Biochemist: The target is a bacterial PepSY domain-containing protein: MKITTSIFIGFMLFASQAVALSKSDVRKIIKEAYPGARISEVEKETYKGEKIYEVDFRHDGNRLEAIIGLDGSIIKVDIDD

The starting binder is a nanobody, numbered sequentially along its chain: QVQLQESGGGSVQAGGSLRLSCVASGSTRPLLVMDWYRQAPGKQRELVAGIFSFGKTNYGDFVKGRFTISRDNAKNTVYLQMDSLKPEDTAVYYCAAAGPGRSPGSYDYWGHGTQVTVSS

The predicted pose of the binder on its target:
């Protein structure tokens, strides 16, 4: 089931919720999700037609790439070895 | 295992104030996001306010400075201070929360809601 109602209401009036996150905020999200993460890069990108943050980081011996939505959700995490 | 319990709802005259609380049980770490939604009869559920574990906040447009969201990470509790209440604020208010790995635009947990009634 989609959360269309919540997204519809929130995003129809104020895309500012999505734009309010800075690269600094995104770094905090990653460090909370992956304690001890060492972040090498945070870039704003487009993924499947939506603005997102792409984060390159290391954690527990892995090189990882995360895609973070503007609402702070972690959309995808890939191992980059 | 995480459960959200709202409290603080009730009836108040227009212009009055209420303070809602939502306690998350079953988690030993702060949830990444804890938000308030509301739904009035016959209307779609709408975002009232949101707050991240690191303190960043956002508000629905209709709030216009009347409500303030805050949280206590040690208690896993989010608060909504509602001032200058209007009859159109009458709704069931829901707490919603998610950890860092949530799907876009979704929440992992929802509370059962607390009724707020504002009479003119």
């Amino acid at each position: 089931m989609k959360i269309t109602t919540s997204i519809f209401i929130g995003f129809m009036l104020f895309a500012s919720q999505a734009v309010a996150l800075s690269k600094s905020d995104v770094r905090k999200i990653i460090k909370e999700a992956y304690p001890g993460a060492r972040i090498s890069e945070v870039e704003k990108e487009t993924y499947k037609g939506e603005k997102i943050y792409e984060v390159d980081f290391r954690h527990d011996g892995n090189r990882l790439e995360a895609i973070i939505g503007l609402d702070g959700s972690i959309i995808k995490v890939d191992i980059d070895d | 295992q995480v459960q959200l319990q709202e409290s603080g709802g009730g009836s108040v005259q227009a212009g009055g104030s209420l303070r809602l609380s939502c306690v998350a049980s079953g988690s030993t770490r702060p949830l990444l996001v804890m938000d308030w939604y509301r739904q009035a009869p016959g209307k779609q559920r709408e975002l009232v306010a949101g707050i991240f574990s690191f303190g960043k906040t956002n508000y629905g447009d209709f709030v216009k400075g009347r409500f303030t969201i805050s949280r206590d990470n040690a208690k896993n509790t989010v608060y909504l201070q509602m001032d200058s209440l209007k009859p159109e604020d009458t709704a069931v208010y829901y707490c919603a929360a998610a950890g860092p790995g949530r799907s876009p635009g979704s929440y992992d947990y929802w509370g059962h809601g607390t009724q707020v009634t504002v009479s003119s």

Structural biologist: All structures and binding outcomes here are computed predictions, not measurements.

Biochemist: Does giving the binder isoleucine in place of Pro30 and tyrosine in place of Pro104 push predicted affinity up or down?

Structural biologist: Neither, it seems. In CDR1, position 30 grazes the target's Glu32 either way. In CDR3, tyrosine trades proline's contact with the target's Ile75 for Ser73 as the pose shifts. We keep the starting design.

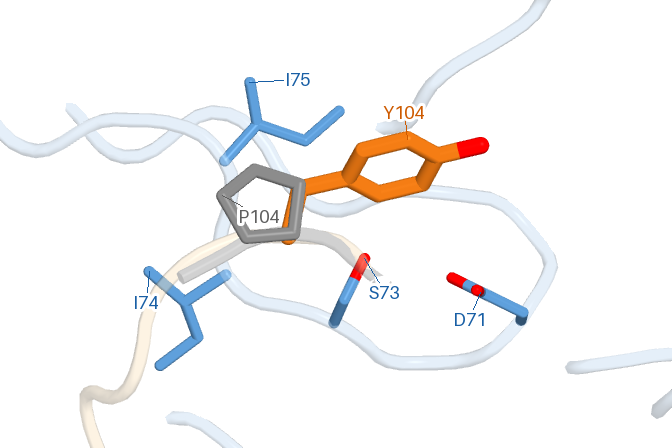
Tyrosine in place of Pro104 near Asp71, Ser73, Ile74 and Ile75, with the old side chain gray, the new orange and the target blue. Dashes in these pictures mark polar contacts in a single prediction; the text goes by what most predictions agree on, which may be fewer bonds.

Biochemist: With phenylalanine in place of Tyr59 and valine in place of Gly101, is the modelled binder less sticky?

Structural biologist: No, far stickier, making this the best design so far. Position 59, in CDR2, makes no lasting contact either way. Valine packs against the target's Ile74, which glycine only brushed, and in the shifted pose the binder's Arg102 gains a backbone-to-backbone hydrogen bond with Ile74. Valine suits such strand pairing, though this step doesn't separate the swaps.

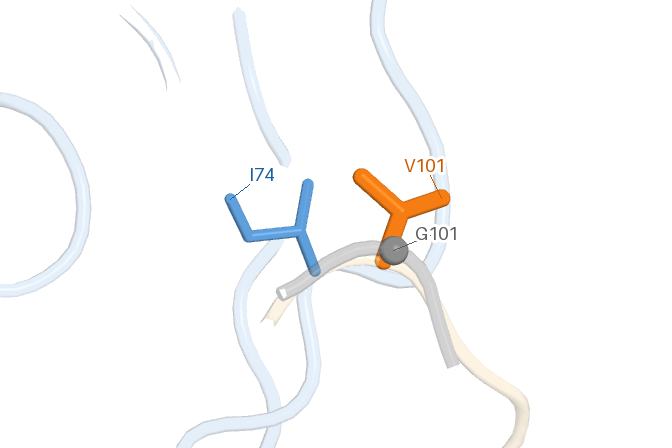
Valine in place of Gly101, beside the target's Ile74.

Biochemist: Would aspartate in place of Arg102 and glutamine in place of Ser103 give a firmer predicted hold?

Structural biologist: No, a far weaker one, with no reliable pose. Serine only skimmed the target's Ser73, but arginine packed there and hydrogen-bonded to the backbones of Asp71 and Ile74. A negative charge near Asp71 may be unwelcome.

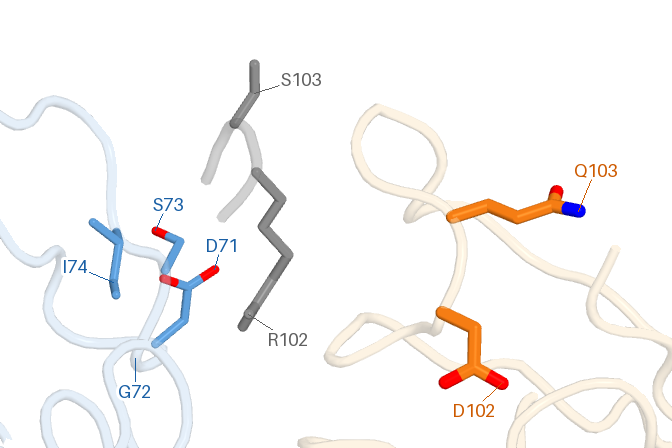
Aspartate in place of Arg102 and glutamine in place of Ser103, overlaid on the earlier pose by target residues Asp71 to Ile74.

Biochemist: Rate alanine in place of Val101 with tyrosine in place of Arg102.

Structural biologist: Very harmful, the prediction suggests, and the binder cannot be placed with confidence. Alanine offers the target's Ile74 less surface, and tyrosine lacks arginine's charge and flexibility. Either could be responsible.

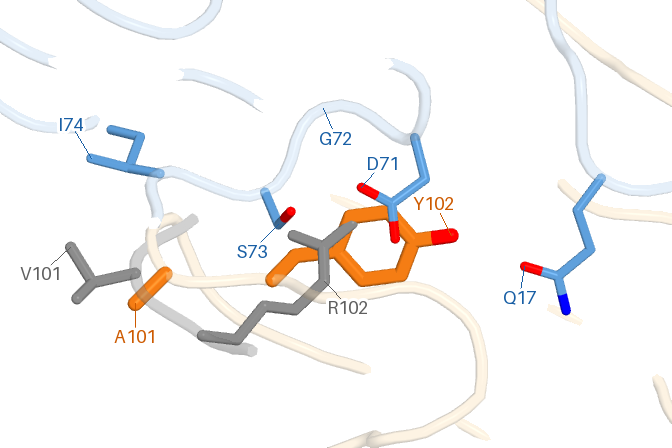
Alanine in place of Val101 and tyrosine in place of Arg102, overlaid on the earlier pose near the target's Asp71 to Ile74.

Biochemist: Is valine in place of the binder's Arg29 expected to enhance or reduce affinity?

Structural biologist: Neither is expected. The pose moves, but neither residue at this CDR1 position steadily touches the target. Arginine stays.

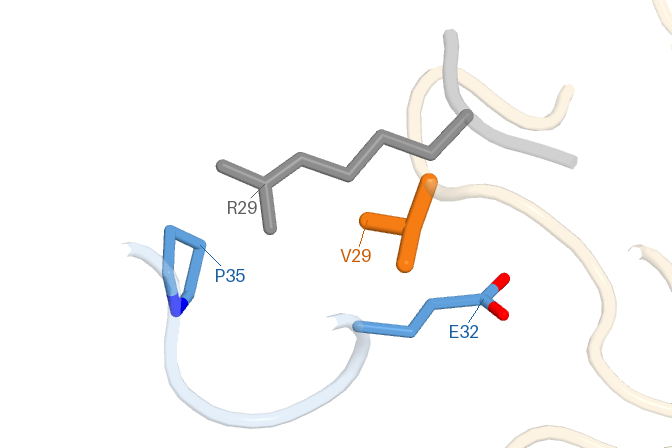
Valine in place of Arg29, with the target's Glu32 and Pro35.

Biochemist: Which way does asparagine in place of Pro104 move predicted affinity?

Structural biologist: Sharply down. Proline rested against the target's Ile75, whereas asparagine finds no steady partner. The pose shifts, and the binder's Phe52 loses the target's Gly72. A small polar side chain probably covers that hydrophobic spot poorly.

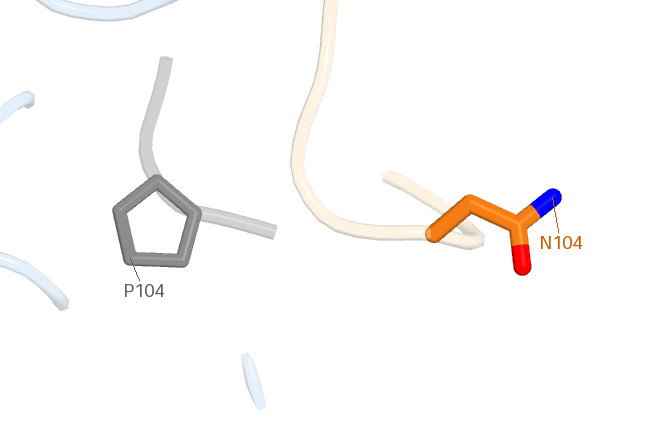
Asparagine in place of Pro104, with the old binder overlaid on the new pose.

Biochemist: Does glycine in place of Pro100 make the modelled binder less sticky?

Structural biologist: Yes, less sticky. This CDR3 proline packed against the target's Ala33 and Ile74 and shared a backbone hydrogen bond with Ile74. Glycine merely brushes Ile74 and probably loosens the loop. In the altered pose the binder's Leu32 gains contact with the target's Glu32, apparently too little compensation.

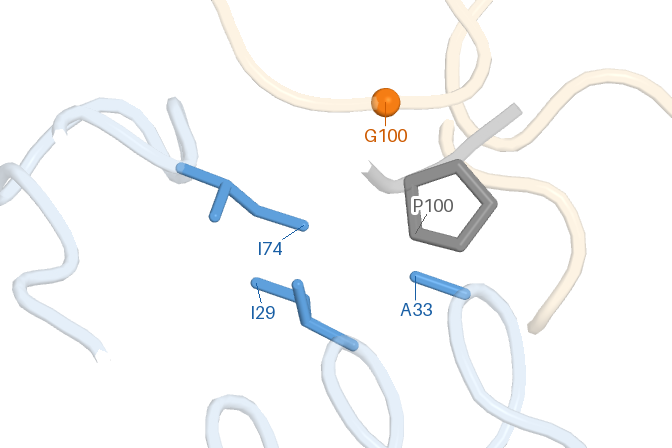
Glycine in place of Pro100, near the target's Ile29, Ala33 and Ile74.

Biochemist: Would tyrosine in place of Phe54 and serine in place of Lys56 tighten the predicted grip?

Structural biologist: No, it loosens greatly, and no convincing pose emerges. Both sit in CDR2. Phenylalanine lay against the target's helix at Asp25, Lys28 and Ile29. Lysine touched Val19, hydrogen-bonded to Ala20's backbone and formed a salt bridge with Asp25. The added hydroxyl at 54 or the shorter reach at 56 could be the cause.

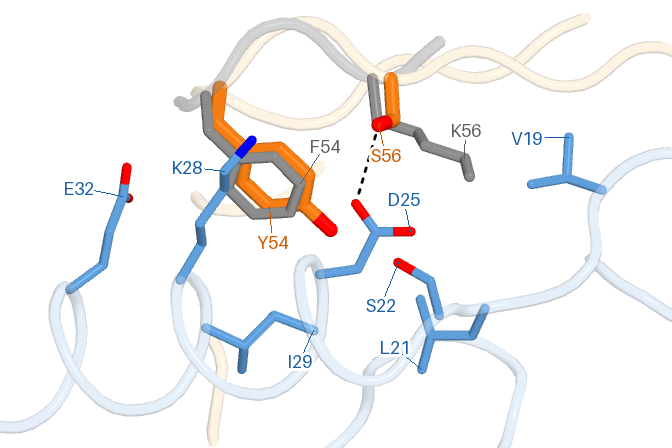
Tyrosine in place of Phe54 and serine in place of Lys56, near the target's Val19, Asp25, Lys28 and Ile29.

Biochemist: How do you rate tyrosine in place of Leu31 with glycine in place of Val101?

Structural biologist: Predicted to be very harmful. Position 31, in CDR1, still just skims the target's Glu32. Glycine gives up the packing on Ile74, and the binder's Arg102 loses its backbone bond there, although Pro104 gains the target's Ser73. This mirrors the earlier gain, suggesting that valine matters.

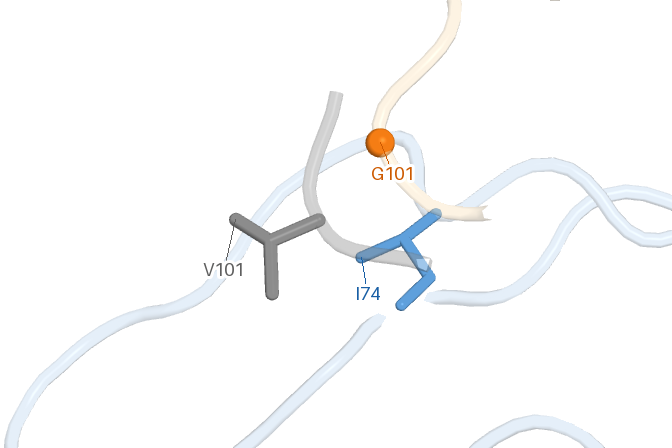
Glycine in place of Val101, beside the target's Ile74.

Biochemist: Should we expect isoleucine in place of Pro30 and proline in place of Ser103 to raise or lower affinity?

Structural biologist: To raise it, and both join the best design so far. The contacts don't explain why, since the positions still only graze the target's Glu32 and Ser73, respectively. Proline might stiffen CDR3 usefully, but neither swap is isolated.

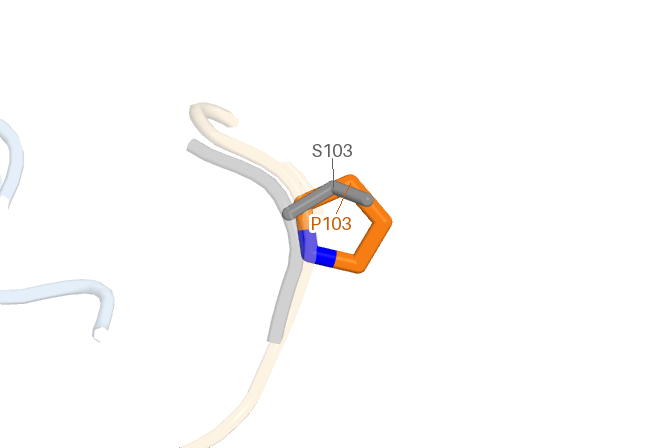
Proline in place of Ser103, with the old binder overlaid on the new pose.

Biochemist: Up or down for phenylalanine in place of Lys56 and histidine in place of Pro104?

Structural biologist: Far down in predicted affinity, with a shifted pose. Phenylalanine lies against the target's Val19, Ala20 and Leu21 but forfeits lysine's hydrogen bond and salt bridge. Histidine keeps Ile75 and adds packing and a hydrogen bond with Asp71. I can't assign the loss to either alone.

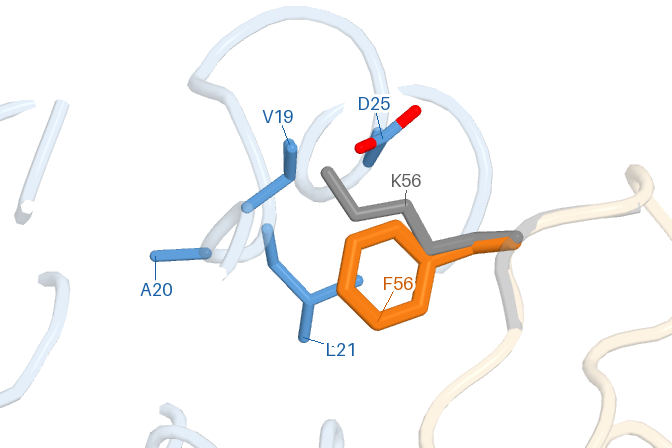
Phenylalanine in place of Lys56, near the target's Val19, Ala20, Leu21 and Asp25.

Biochemist: Is the modelled binder less sticky with methionine in place of Phe54?

Structural biologist: Yes, much less, and it has no dependable pose. Methionine is hydrophobic too, so the target's Asp25, Lys28 and Ile29 seem to favor the flat, rigid ring over a flexible chain.

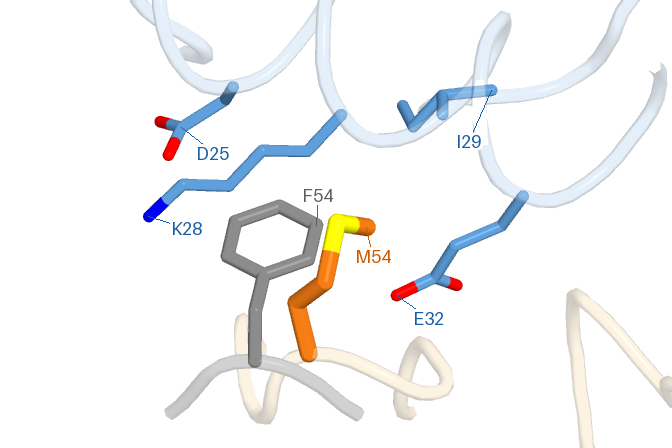
Methionine in place of Phe54, by the target's Asp25, Lys28, Ile29 and Glu32.

Biochemist: Would leucine in place of Lys56 hold the target more firmly?

Structural biologist: No, the predicted hold is about the same, so lysine stays. Leucine only lightly touches the target's Val19, Ala20, Leu21 and Asp25. The salt bridge therefore looks dispensable, and its loss alone is unlikely to explain the earlier drops.

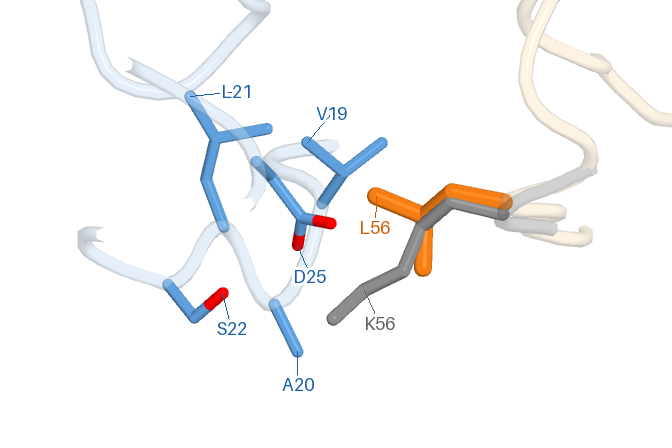
Leucine in place of Lys56, near the target's Val19 to Ser22 and Asp25.

Biochemist: What's your rating of glycine in place of Ser53 with serine in place of Pro104?

Structural biologist: Harmful, by the prediction. Glycine removes a CDR2 hydrogen bond to the target's Glu32. Serine at 104 exchanges packing on Ile75 for a hydrogen bond to Ser73, and the binder's Pro100 stops packing on Ile74. Both swaps sacrifice something.

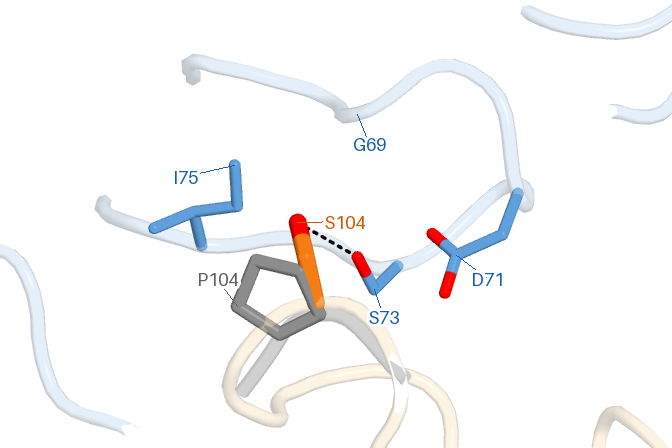
Serine in place of Pro104, near the target's Gly69, Asp71, Ser73 and Ile75.

Biochemist: Are lysine in place of Leu32 and serine in place of Pro104 expected to enhance or reduce affinity?

Structural biologist: Expected to reduce it greatly. Leucine, in CDR1, met the target's Ile29, while lysine lies against Glu32 instead. Serine only brushes Asp71, Ser73 and Ile75, and as the pose shifts, the binder's Arg102 loses its bond to Asp71's backbone. Giving up two hydrophobic contacts plausibly contributes.

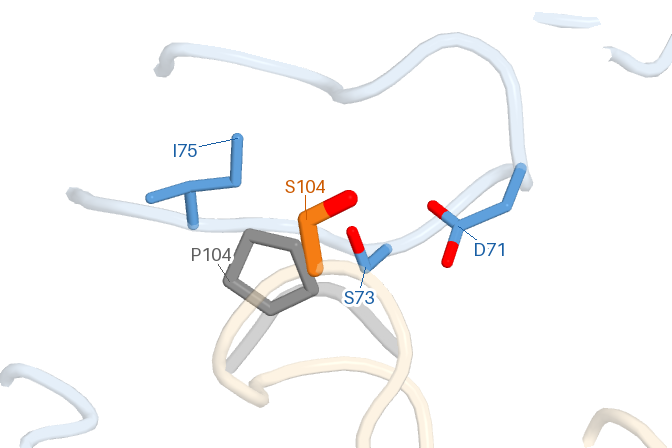
Serine in place of Pro104, by the target's Asp71, Ser73 and Ile75.

Biochemist: Does tyrosine in place of Pro104, by itself, send predicted affinity up or down?

Structural biologist: Up, and it enters the best design so far. The broad ring keeps the target's Ile75 and also covers Gly69 and Asp71. In the first step it lay against Ser73 instead, so its benefit may depend on the swaps adopted since, perhaps the neighboring Val101 and Pro103.

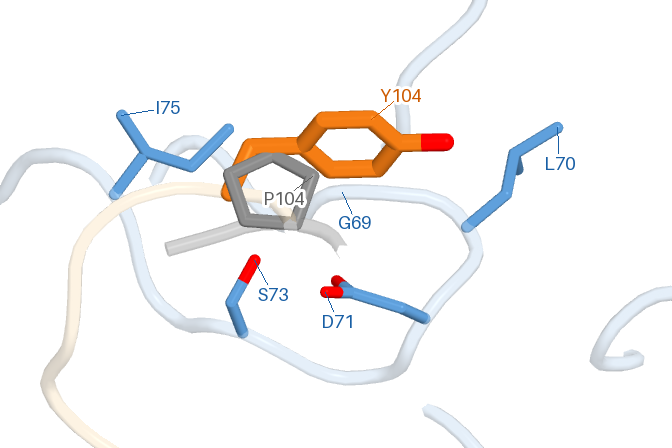
Tyrosine in place of Pro104, near the target's Gly69, Asp71 and Ile75.

Biochemist: With isoleucine in place of Leu31 and valine in place of Phe54, is the modelled binder less sticky?

Structural biologist: Yes, far less, with no trustworthy pose. Leucine hardly touched the target's Glu32, whereas phenylalanine spanned Asp25, Lys28 and Ile29. I suspect valine is too small, though the swaps come together.

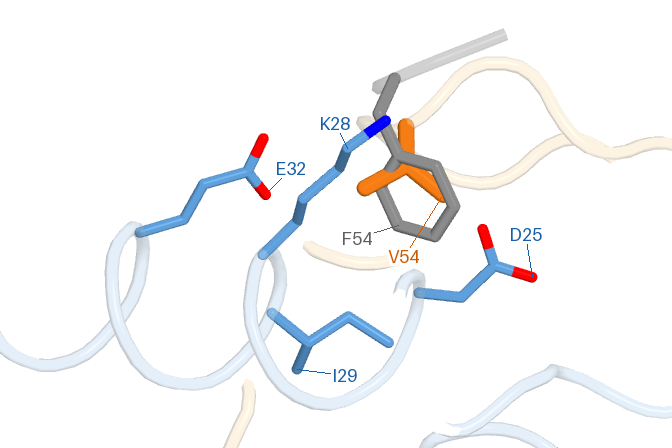
Valine in place of Phe54, by the target's Asp25, Lys28, Ile29 and Glu32.

Biochemist: Which design comes out best overall?

Structural biologist: The one carrying Ile30, Phe59, Val101, Pro103 and Tyr104: QVQLQESGGGSVQAGGSLRLSCVASGSTRILLVMDWYRQAPGKQRELVAGIFSFGKTNFGDFVKGRFTISRDNAKNTVYLQMDSLKPEDTAVYYCAAAGPVRPYGSYDYWGHGTQVTVSS

It is predicted to bind far better than the starting design, with moderate confidence in the interface.

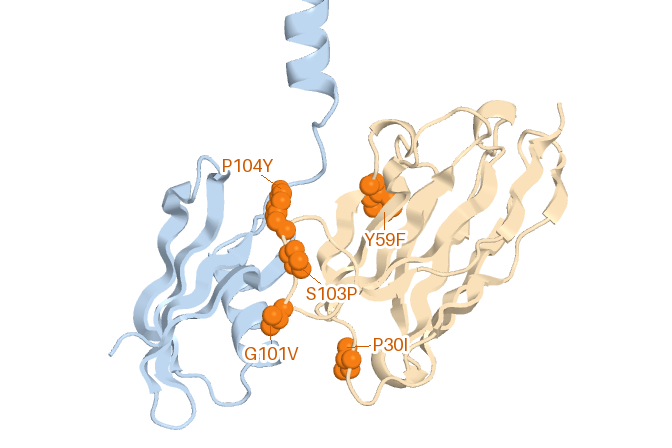
The final complex, with the target pale blue, the binder pale orange and the changed side chains as orange spheres.

Biochemist: What does this target want from a binder?

Structural biologist: The predictions favor covering two patches. Along the target's strand, they favor the binder's Pro100 and Val101 against Ile74, Arg102 bonding to the backbones of Asp71 and Ile74, and tyrosine at 104 over Ile75, given the right neighbors. At the target's helix, they favor phenylalanine at binder position 54 and, less certainly, a hydrophobic residue at 32 against Ile29 and a hydrogen-bond donor at 53 for Glu32. Position 56 accepts lysine or leucine.

They argue against glycine at 100 or 101, small polar residues at 104, and any tested replacement of Phe54 or Arg102, though several of those warnings rest on paired swaps.